Q: What chemical problem does this site on the DUF1307 domain-containing protein of Erysipelothrix larvae pose?

A: A binder must cover aromatic and aliphatic side chains on the target's helices while accommodating charged groups on the neighbouring strands and loops. All structures and binding effects here are computed, not measured.

Q: The target sequence is: MLLLLLIITGCAQSNPSTDATGFLCEKQDYGLVEVRELILDSDGTIKKLISTSRIEFDASQSADVTIEDYQMFLAQLYESLVSQDDGINYSSQIIENIIEVIMTFDMVQISDSTLVWLGLPIENTQNRIIVEQYIDNLESNGYQCKTTTATLG

The starting design, a 91-residue minibinder, is: KTQKELFQAKLRAEFDMIGNVDAQVEALVLIIKALGSFPKYKDYEFKDSNGNVLAKAKDVSAESLREVFRDPKRKQQLIDAVMAAAASIQQ

Backbone model:
């Protein structure tokens, strides 16, 4: 019973200094799935952030805007970040009526400009506090977050 | 919801979750510049309810938007206009 509950909940306590800990946050709202995966280093800093958006497009509801229009807009929006920062990867694909966008941030490599864009403080020496505040912000915006293990990275 | 409403809601939700005003300014500059890559918005002027220009896609900067952001009403009108434009993208 107790062991089974610990397995089901994933992680009742944070891993100590040797195991990576993470968060998987998901929000679903009418044709939109947003997933944010945080992979933490052993000292509680964010090592990697993976943002996935899946946007269902119903062409019968809009004749003046195409799925490719939005794909191109999203690419233009992120172009300056990707071209200037080797720590960022951006990809998108259209599968039938779904736009899938994936952004990956290697937090060790990304620039201070990218940290500002993400809304993360540059000079914070207590990144664990910032992670908890970021998770609280996501949950306040309708995400459901749970802890994860390092095998996701 | 229409597809325009879906995309507007996505962009607005992502923007609202940015917890730093300076980062919000930078994000809005990027959105306006991305709009400016489309012919409809290349020379577009985003205006408040009185017709005053708040931003131009052609020459937007973080400095100009910080000035707009000092007035909460002008800030909100700019954000609303930009998100509506993003939802109506045409090539």
């Amino acid at each position: 019973m107790l062991l089974l509950l610990l397995i089901i909940t994933g992680c009742a306590q944070s891993n100590p200094s040797t195991d990576a800990t993470g968060f998987l946050c998901e929000k679903q709202d009418y044709g939109l799935v947003e997933v944010r995966e945080l992979i933490l280093d052993s000292d509680g800093t964010i090592k990697k952030l993976i943002s996935t958006s899946r946007i269902e497009f119903d062409a019968s509801q809009s004749a003046d805007v195409t799925i490719e229009d939005y794909q191109m807009f999203l690419a233009q929006l992120y172009e300056s970040l990707v071209s200037q920062d080797d720590g960022i990867n951006y990809s998108s694909q259209i599968i039938e009526n779904i736009i899938e966008v994936i952004m990956t941030f290697d937090m060790v490599q990304i620039s201070d400009s990218t940290l500002v864009w993400l809304g993360l403080p540059i000079e914070n020496t207590q990144n664990r506090i910032i992670v908890e505040q970021y998770i609280d912000n996501l949950e306040s915006n309708g995400y459901q977050c749970k802890t994860t293990t390092a095998t996701l990275g | 919801k229409t597809q325009k409403e879906l995309f507007q809601a996505k962009l607005r939700a992502e923007f609202d979750m940015i917890g730093n005003v300076d980062a919000q300014v930078e994000a809005l500059v990027l959105i306006i510049k991305a709009l400016g890559s489309f012919p409809k918005y290349k020379d577009y002027e985003f205006k408040d309810s009185n017709g005053n220009v708040l931003a131009k896609a052609k020459d937007v900067s973080a400095e100009s938007l910080r000035e707009v952001f000092r007035d909460p009403k002008r800030k909100q009108q700019l954000i609303d206009a930009v998100m509506a434009a993003a939802a109506s993208i045409q090539q």

Binder S88, in helix 4, grazes target V65. Does S88V make the binder stickier?

A: No, it is predicted to be far less sticky. Valine finds no lasting contact, and binder I89 loses target D69. A beta-branched side chain may distort this helix end.

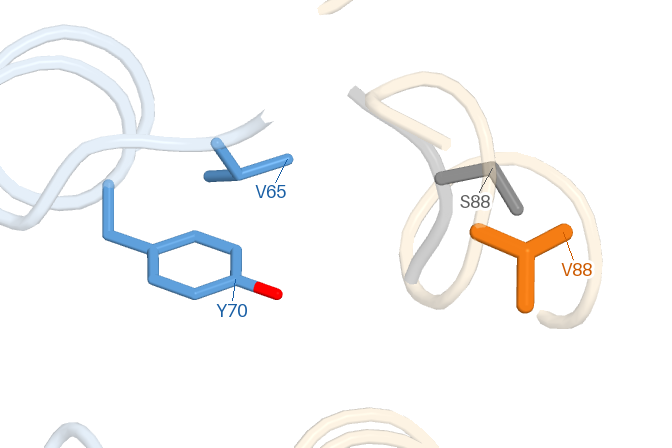
S88V near target V65 and Y70, with the old side chain gray, the new one orange and target residues blue. Throughout, dashed lines are the polar contacts of just the one model drawn; some don't hold up in repeat predictions, and the text doesn't count them.

Q: Binder E26, in helix 2, has no steady target contact. Does E26M lose affinity?

A: Yes, much predicted affinity is lost, and no reliable pose emerges. The contacts do not explain why.

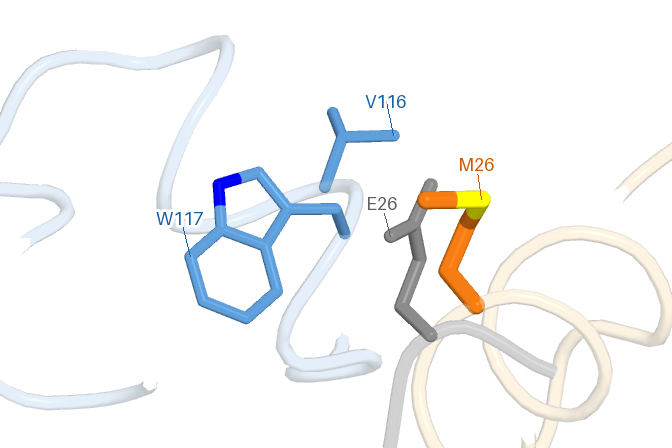
E26M near target V116 and W117.

Q: Binder A87, in helix 4, hydrogen-bonds through its backbone to target Y70. What happens with A87H?

A: Predicted binding decreases sharply, leaving the pose uncertain. A ring may not fit where the backbone approaches so closely.

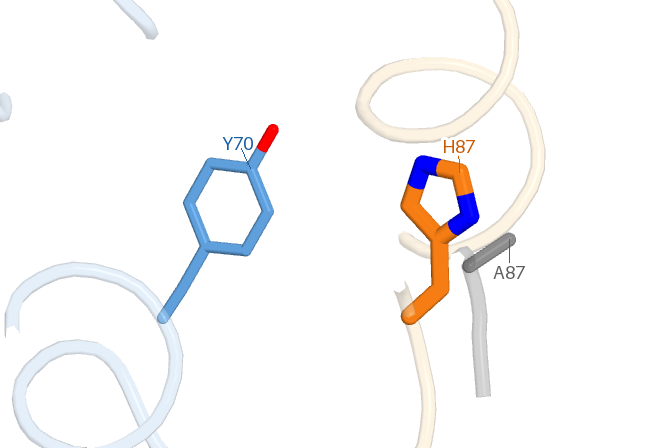
A87H beside target Y70.

Q: Would A87Y, at that same backbone contact, leave binding unaffected?

A: No, predicted binding would drop steeply, again without a dependable pose. Two different rings faring alike suggests a shortage of room.

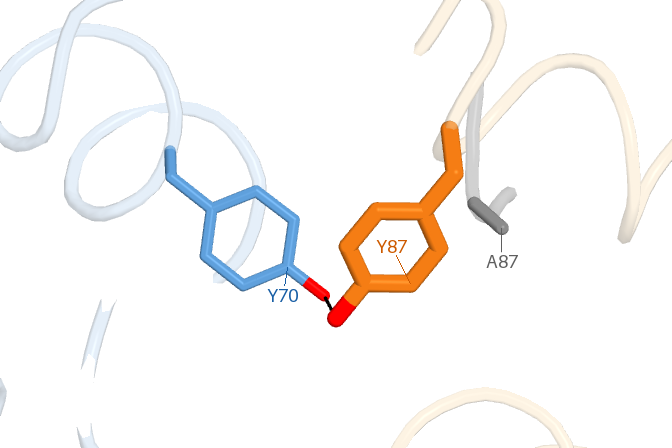
A87Y beside target Y70.

Q: Binder F7, in helix 1, rests against target Y70. True or false: F7Y changes binding very little.

A: False; predicted binding deteriorates badly, and the placement is unclear. The added hydroxyl probably crowds nonpolar surroundings or is buried without a partner.

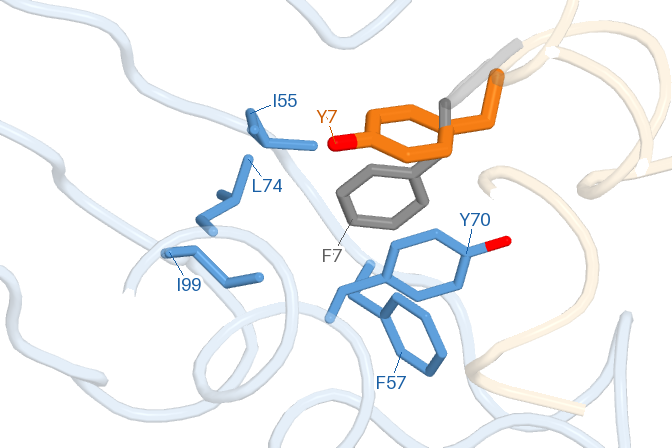
F7Y overlaid on the earlier pose, with target I55, F57, Y70 and L74.

Q: Binder E14, in helix 1, sits near the like-charged target E34. Does E14R make the binder stickier?

A: No, it is modelled as far less sticky, with no trustworthy pose. Reversing the charge looks attractive, but target R36 is also nearby and may repel or crowd an arginine.

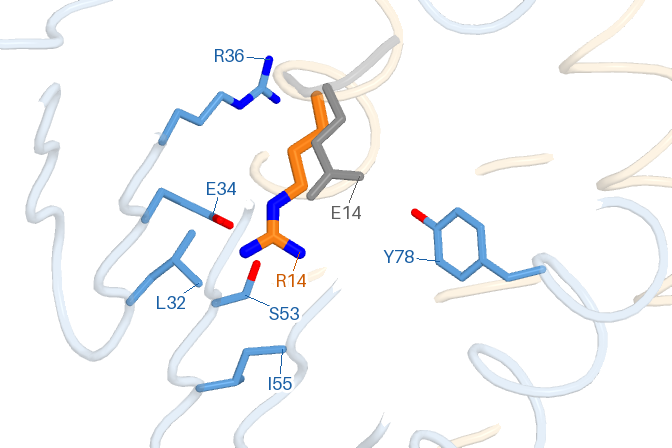
E14R overlaid on the earlier pose, with target E34, R36 and Y78.

Q: Binder A13, in helix 1, just brushes target K27. Does A13V lose affinity?

A: Yes, predicted affinity is lost. Valine still only brushes K27; binder E14 gains a salt bridge to target R36, while binder Q91 loses target D69. Valine's weaker helix preference may be the cost.

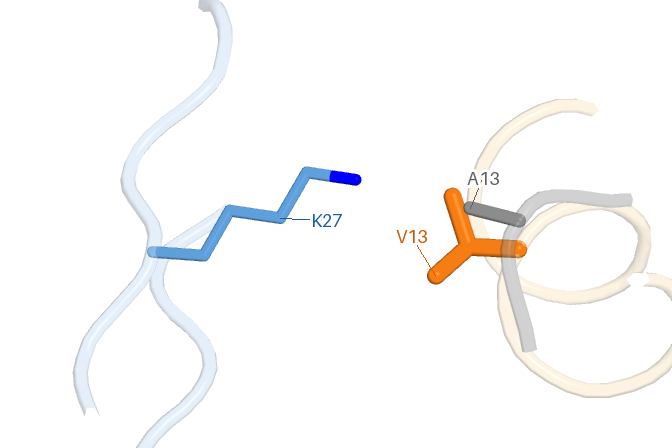
A13V near target K27.

Q: Back at binder F7, against target Y70, what does F7Q do?

A: Predicted binding decreases greatly, and no pose is convincing. Glutamine and tyrosine both add polarity, so this spot seems to favor a purely nonpolar ring.

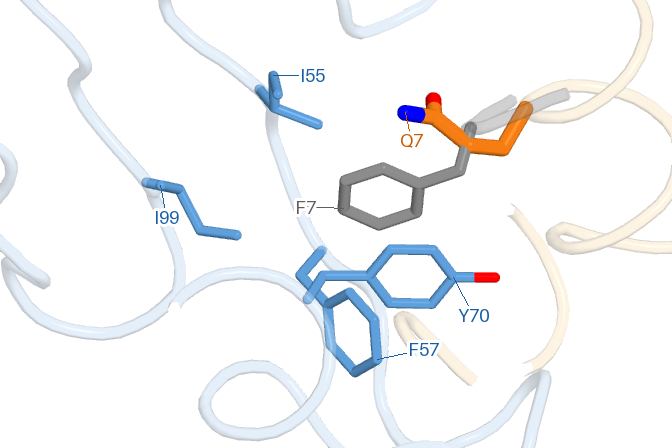
F7Q overlaid on the earlier pose, with target I55, F57 and Y70.

Q: Binder L6, in helix 1, lies against target G31. Is it true that L6I leaves binding unaffected?

A: No, predicted binding rises, and this becomes the working design. Isoleucine keeps G31 and adds target Y30, although binder Q91 loses target D69. Branching nearer the backbone probably fits this target loop better.

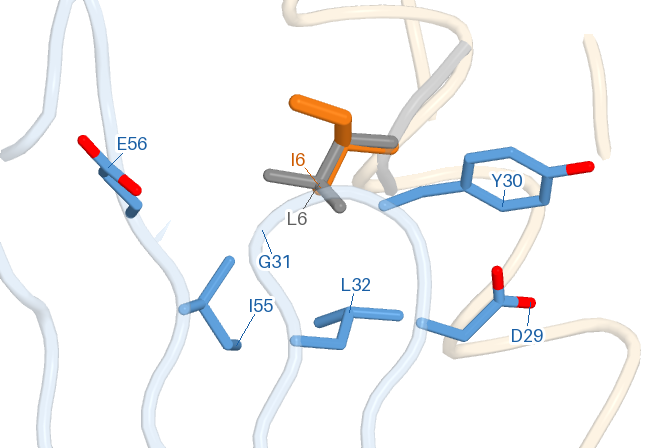
L6I beside target Y30 and G31.

Q: Binder K10 touches target L32 and I55, forms a salt bridge with E34 and hydrogen-bonds to S53. Binder L11 meets target F73, and binder A27, in helix 2, meets target W117. True or false: K10R/L11Q/A27L changes the working design's binding very little.

A: False; predicted binding deteriorates severely, with no reliable pose. Arginine may disrupt lysine's network, glutamine puts polarity against a ring, and leucine adds bulk, but their effects cannot be separated.

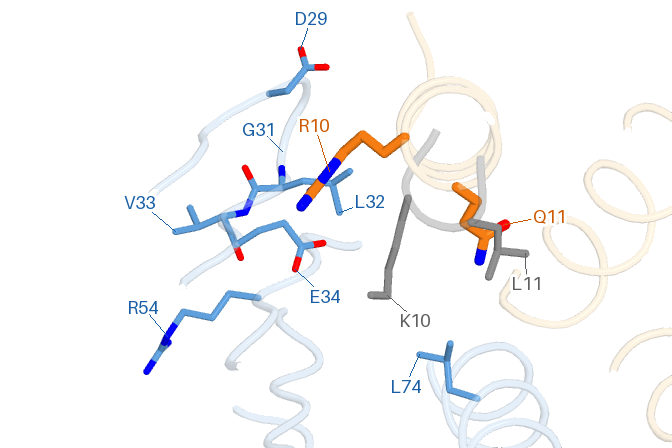
K10R and L11Q overlaid on the earlier pose, with target L32, E34 and L74.

Q: Binder M17, in helix 1, contacts target N141. Does M17Q make the binder stickier?

A: No, it is predicted to be less sticky. Glutamine hydrogen-bonds to the backbone of target W117, and binder Q3 gains contact with target D58. Near target L118 and L138, that bond may not repay the loss of a nonpolar side chain.

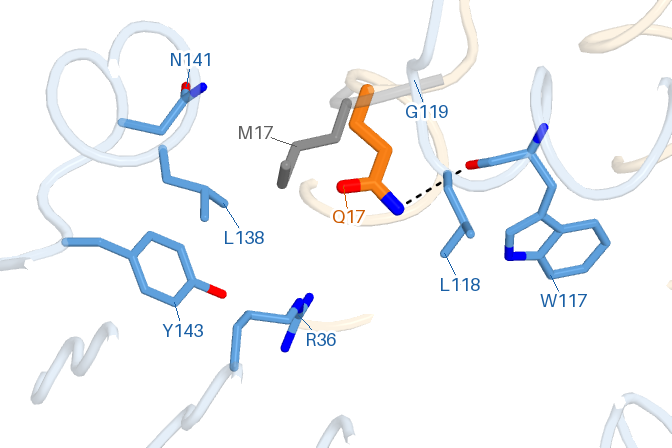
M17Q among target W117, L118, L138 and N141.

Q: Binder N20, in the loop before helix 2, grazes target V116. Does N20D lose affinity?

A: No, it gains predicted affinity and joins L6I in the working design. Aspartate still only grazes V116. Binder Q3 now reaches target S62, binder M17 meets target R36, and binder Q90 hydrogen-bonds to target D64's backbone, while binder G19 loses its backbone bond to V116. The benefit seems indirect, perhaps through reshaping the loop.

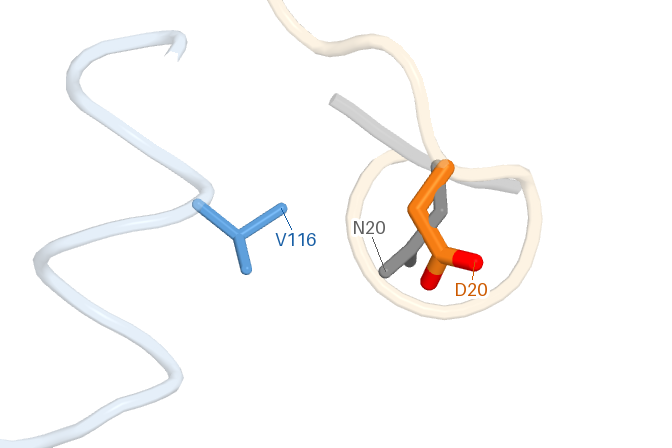
N20D near target V116.

Q: Binder Q3, in helix 1, hydrogen-bonds to the backbone of target E56 and D58 and touches F57, S62 and Y70. In the binder's loops, F38 covers target M72 and F73, and Q90 bonds to target D64. What happens with Q3E/F38Y/Q90Y?

A: Predicted binding decreases markedly, and the pose is unresolved. Glutamate cannot donate hydrogen bonds as glutamine does and brings negative charge to an acidic stretch, but either tyrosine could also be responsible.

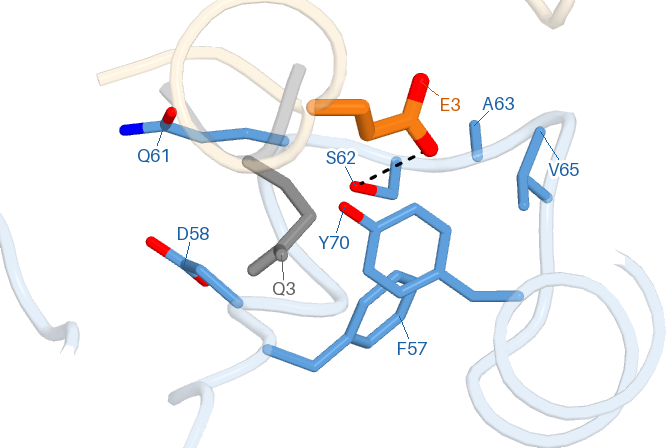
Q3E near target F57, D58, S62 and Y70.

Q: Binder I6 touches target Y30 and G31; binder M17 touches target R36, L138 and N141; and binder A34, in helix 2, touches target F73, Q76 and L77. Would I6R/M17F/A34T leave binding unaffected?

A: No, predicted binding would drop. All three keep their partners; arginine adds a hydrogen bond to target E56's backbone, and phenylalanine also reaches target L118, G119, Y134 and N137. However, binder Q3 loses its E56 bond, and binder L11 and S37 lose target F73 and Q76, respectively. The larger side chains may displace useful neighbours, though none can be singled out.

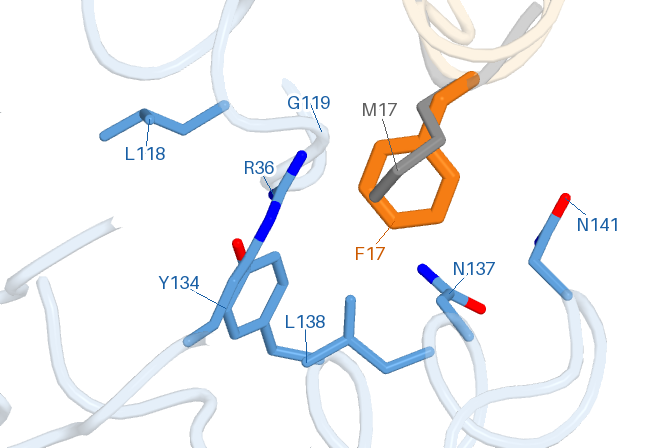
M17F among target R36, L118, Y134, L138 and N141.

Q: In helix 2, binder I31 meets target L77, and binder A34 meets target F73, Q76 and L77. Binder Q90 bonds to target D64. True or false: I31V/A34G/Q90R changes binding very little.

A: False; predicted binding deteriorates greatly, and the binder shifts. Valine touches F73 and L77, and arginine forms a salt bridge with target D69, but glycine scarcely reaches the target. Binder K1 and F7 lose target Y30 and F73, respectively. Trimming helix 2 may loosen its fit, although no substitution is isolated.

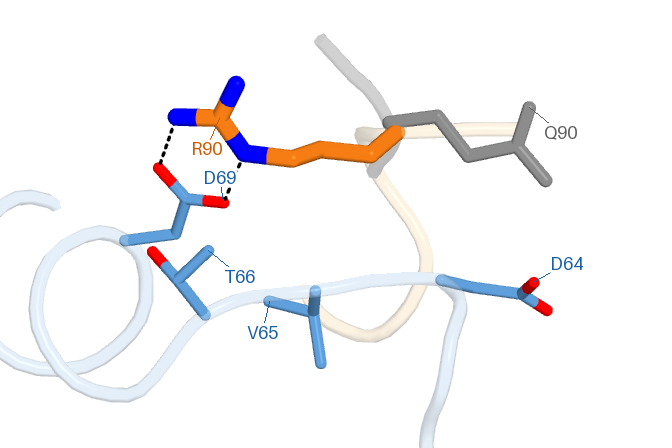
Q90R near target D64, T66 and D69, with the old binder overlaid on the new pose.

Q: Binder E14 hydrogen-bonds to target Y78 near target E34. In the binder's loops, G19 has no steady contact, and I89 touches target D69, Y70 and F73. Does E14D/G19T/I89V make the binder stickier?

A: Yes, it is predicted to be stickier, and all three are kept. Aspartate, still near E34, retains Y78 and forms a salt bridge with target R36. Threonine brushes target N137, and valine keeps isoleucine's partners. Binder K10 gains a hydrogen bond to Y78, while binder Q3 and M17 lose target S62 and R36, respectively. A tighter polar network may help, but the credit cannot be divided.

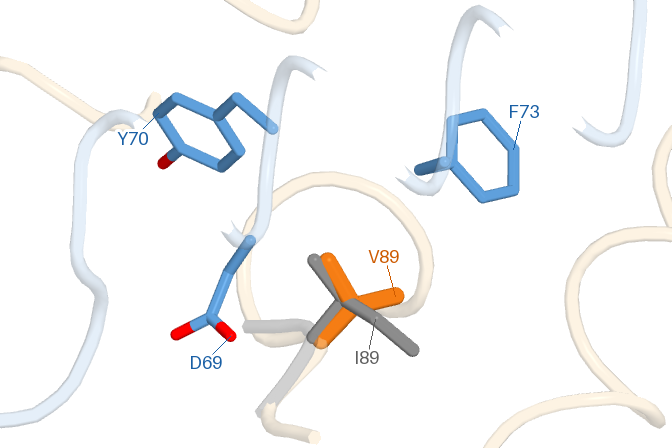
I89V against target D69, Y70 and F73.

Q: Which design is best overall?

A: The one carrying L6I/E14D/G19T/N20D/I89V, predicted to bind far better than the start, with a confidently modelled interface: KTQKEIFQAKLRADFDMITDVDAQVEALVLIIKALGSFPKYKDYEFKDSNGNVLAKAKDVSAESLREVFRDPKRKQQLIDAVMAAAASVQQ

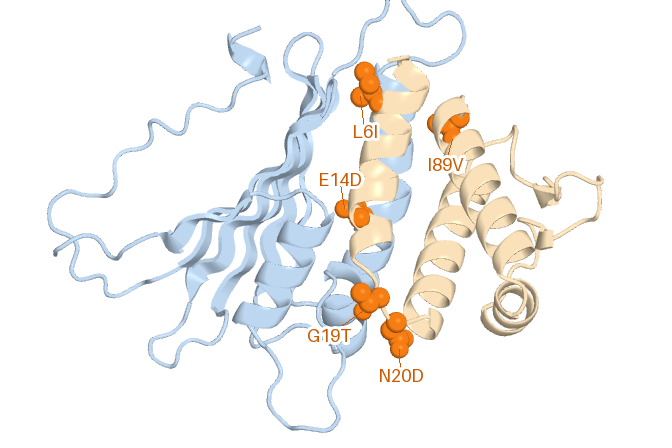
The final complex, with the target pale blue, the binder pale orange and the changed side chains as orange spheres.

Q: What does this target want from a binder?

A: The predictions favor nonpolar cover for the target's helices. Binder F7, L11, A34, L35, F38 and V89 surround target F73, while binder A27, L30 and I31 cover target W117, L81 and L77. Phenylalanine suits binder position 7, isoleucine suits 6, and methionine fares better than glutamine at 17.

They also favor a polar network on the strands, with binder K10 pairing with target E34, binder D14 with target R36, and both bonding to target Y78. Binder Q3 holds the target's backbone, and aspartate helps at binder position 20.

They disfavor polar groups at binder position 7, rings at 87, arginine at 14, valine at 13 or 88, and methionine at 26. An extra hydrogen bond or salt bridge does not by itself secure better predicted binding, especially when existing packing is lost.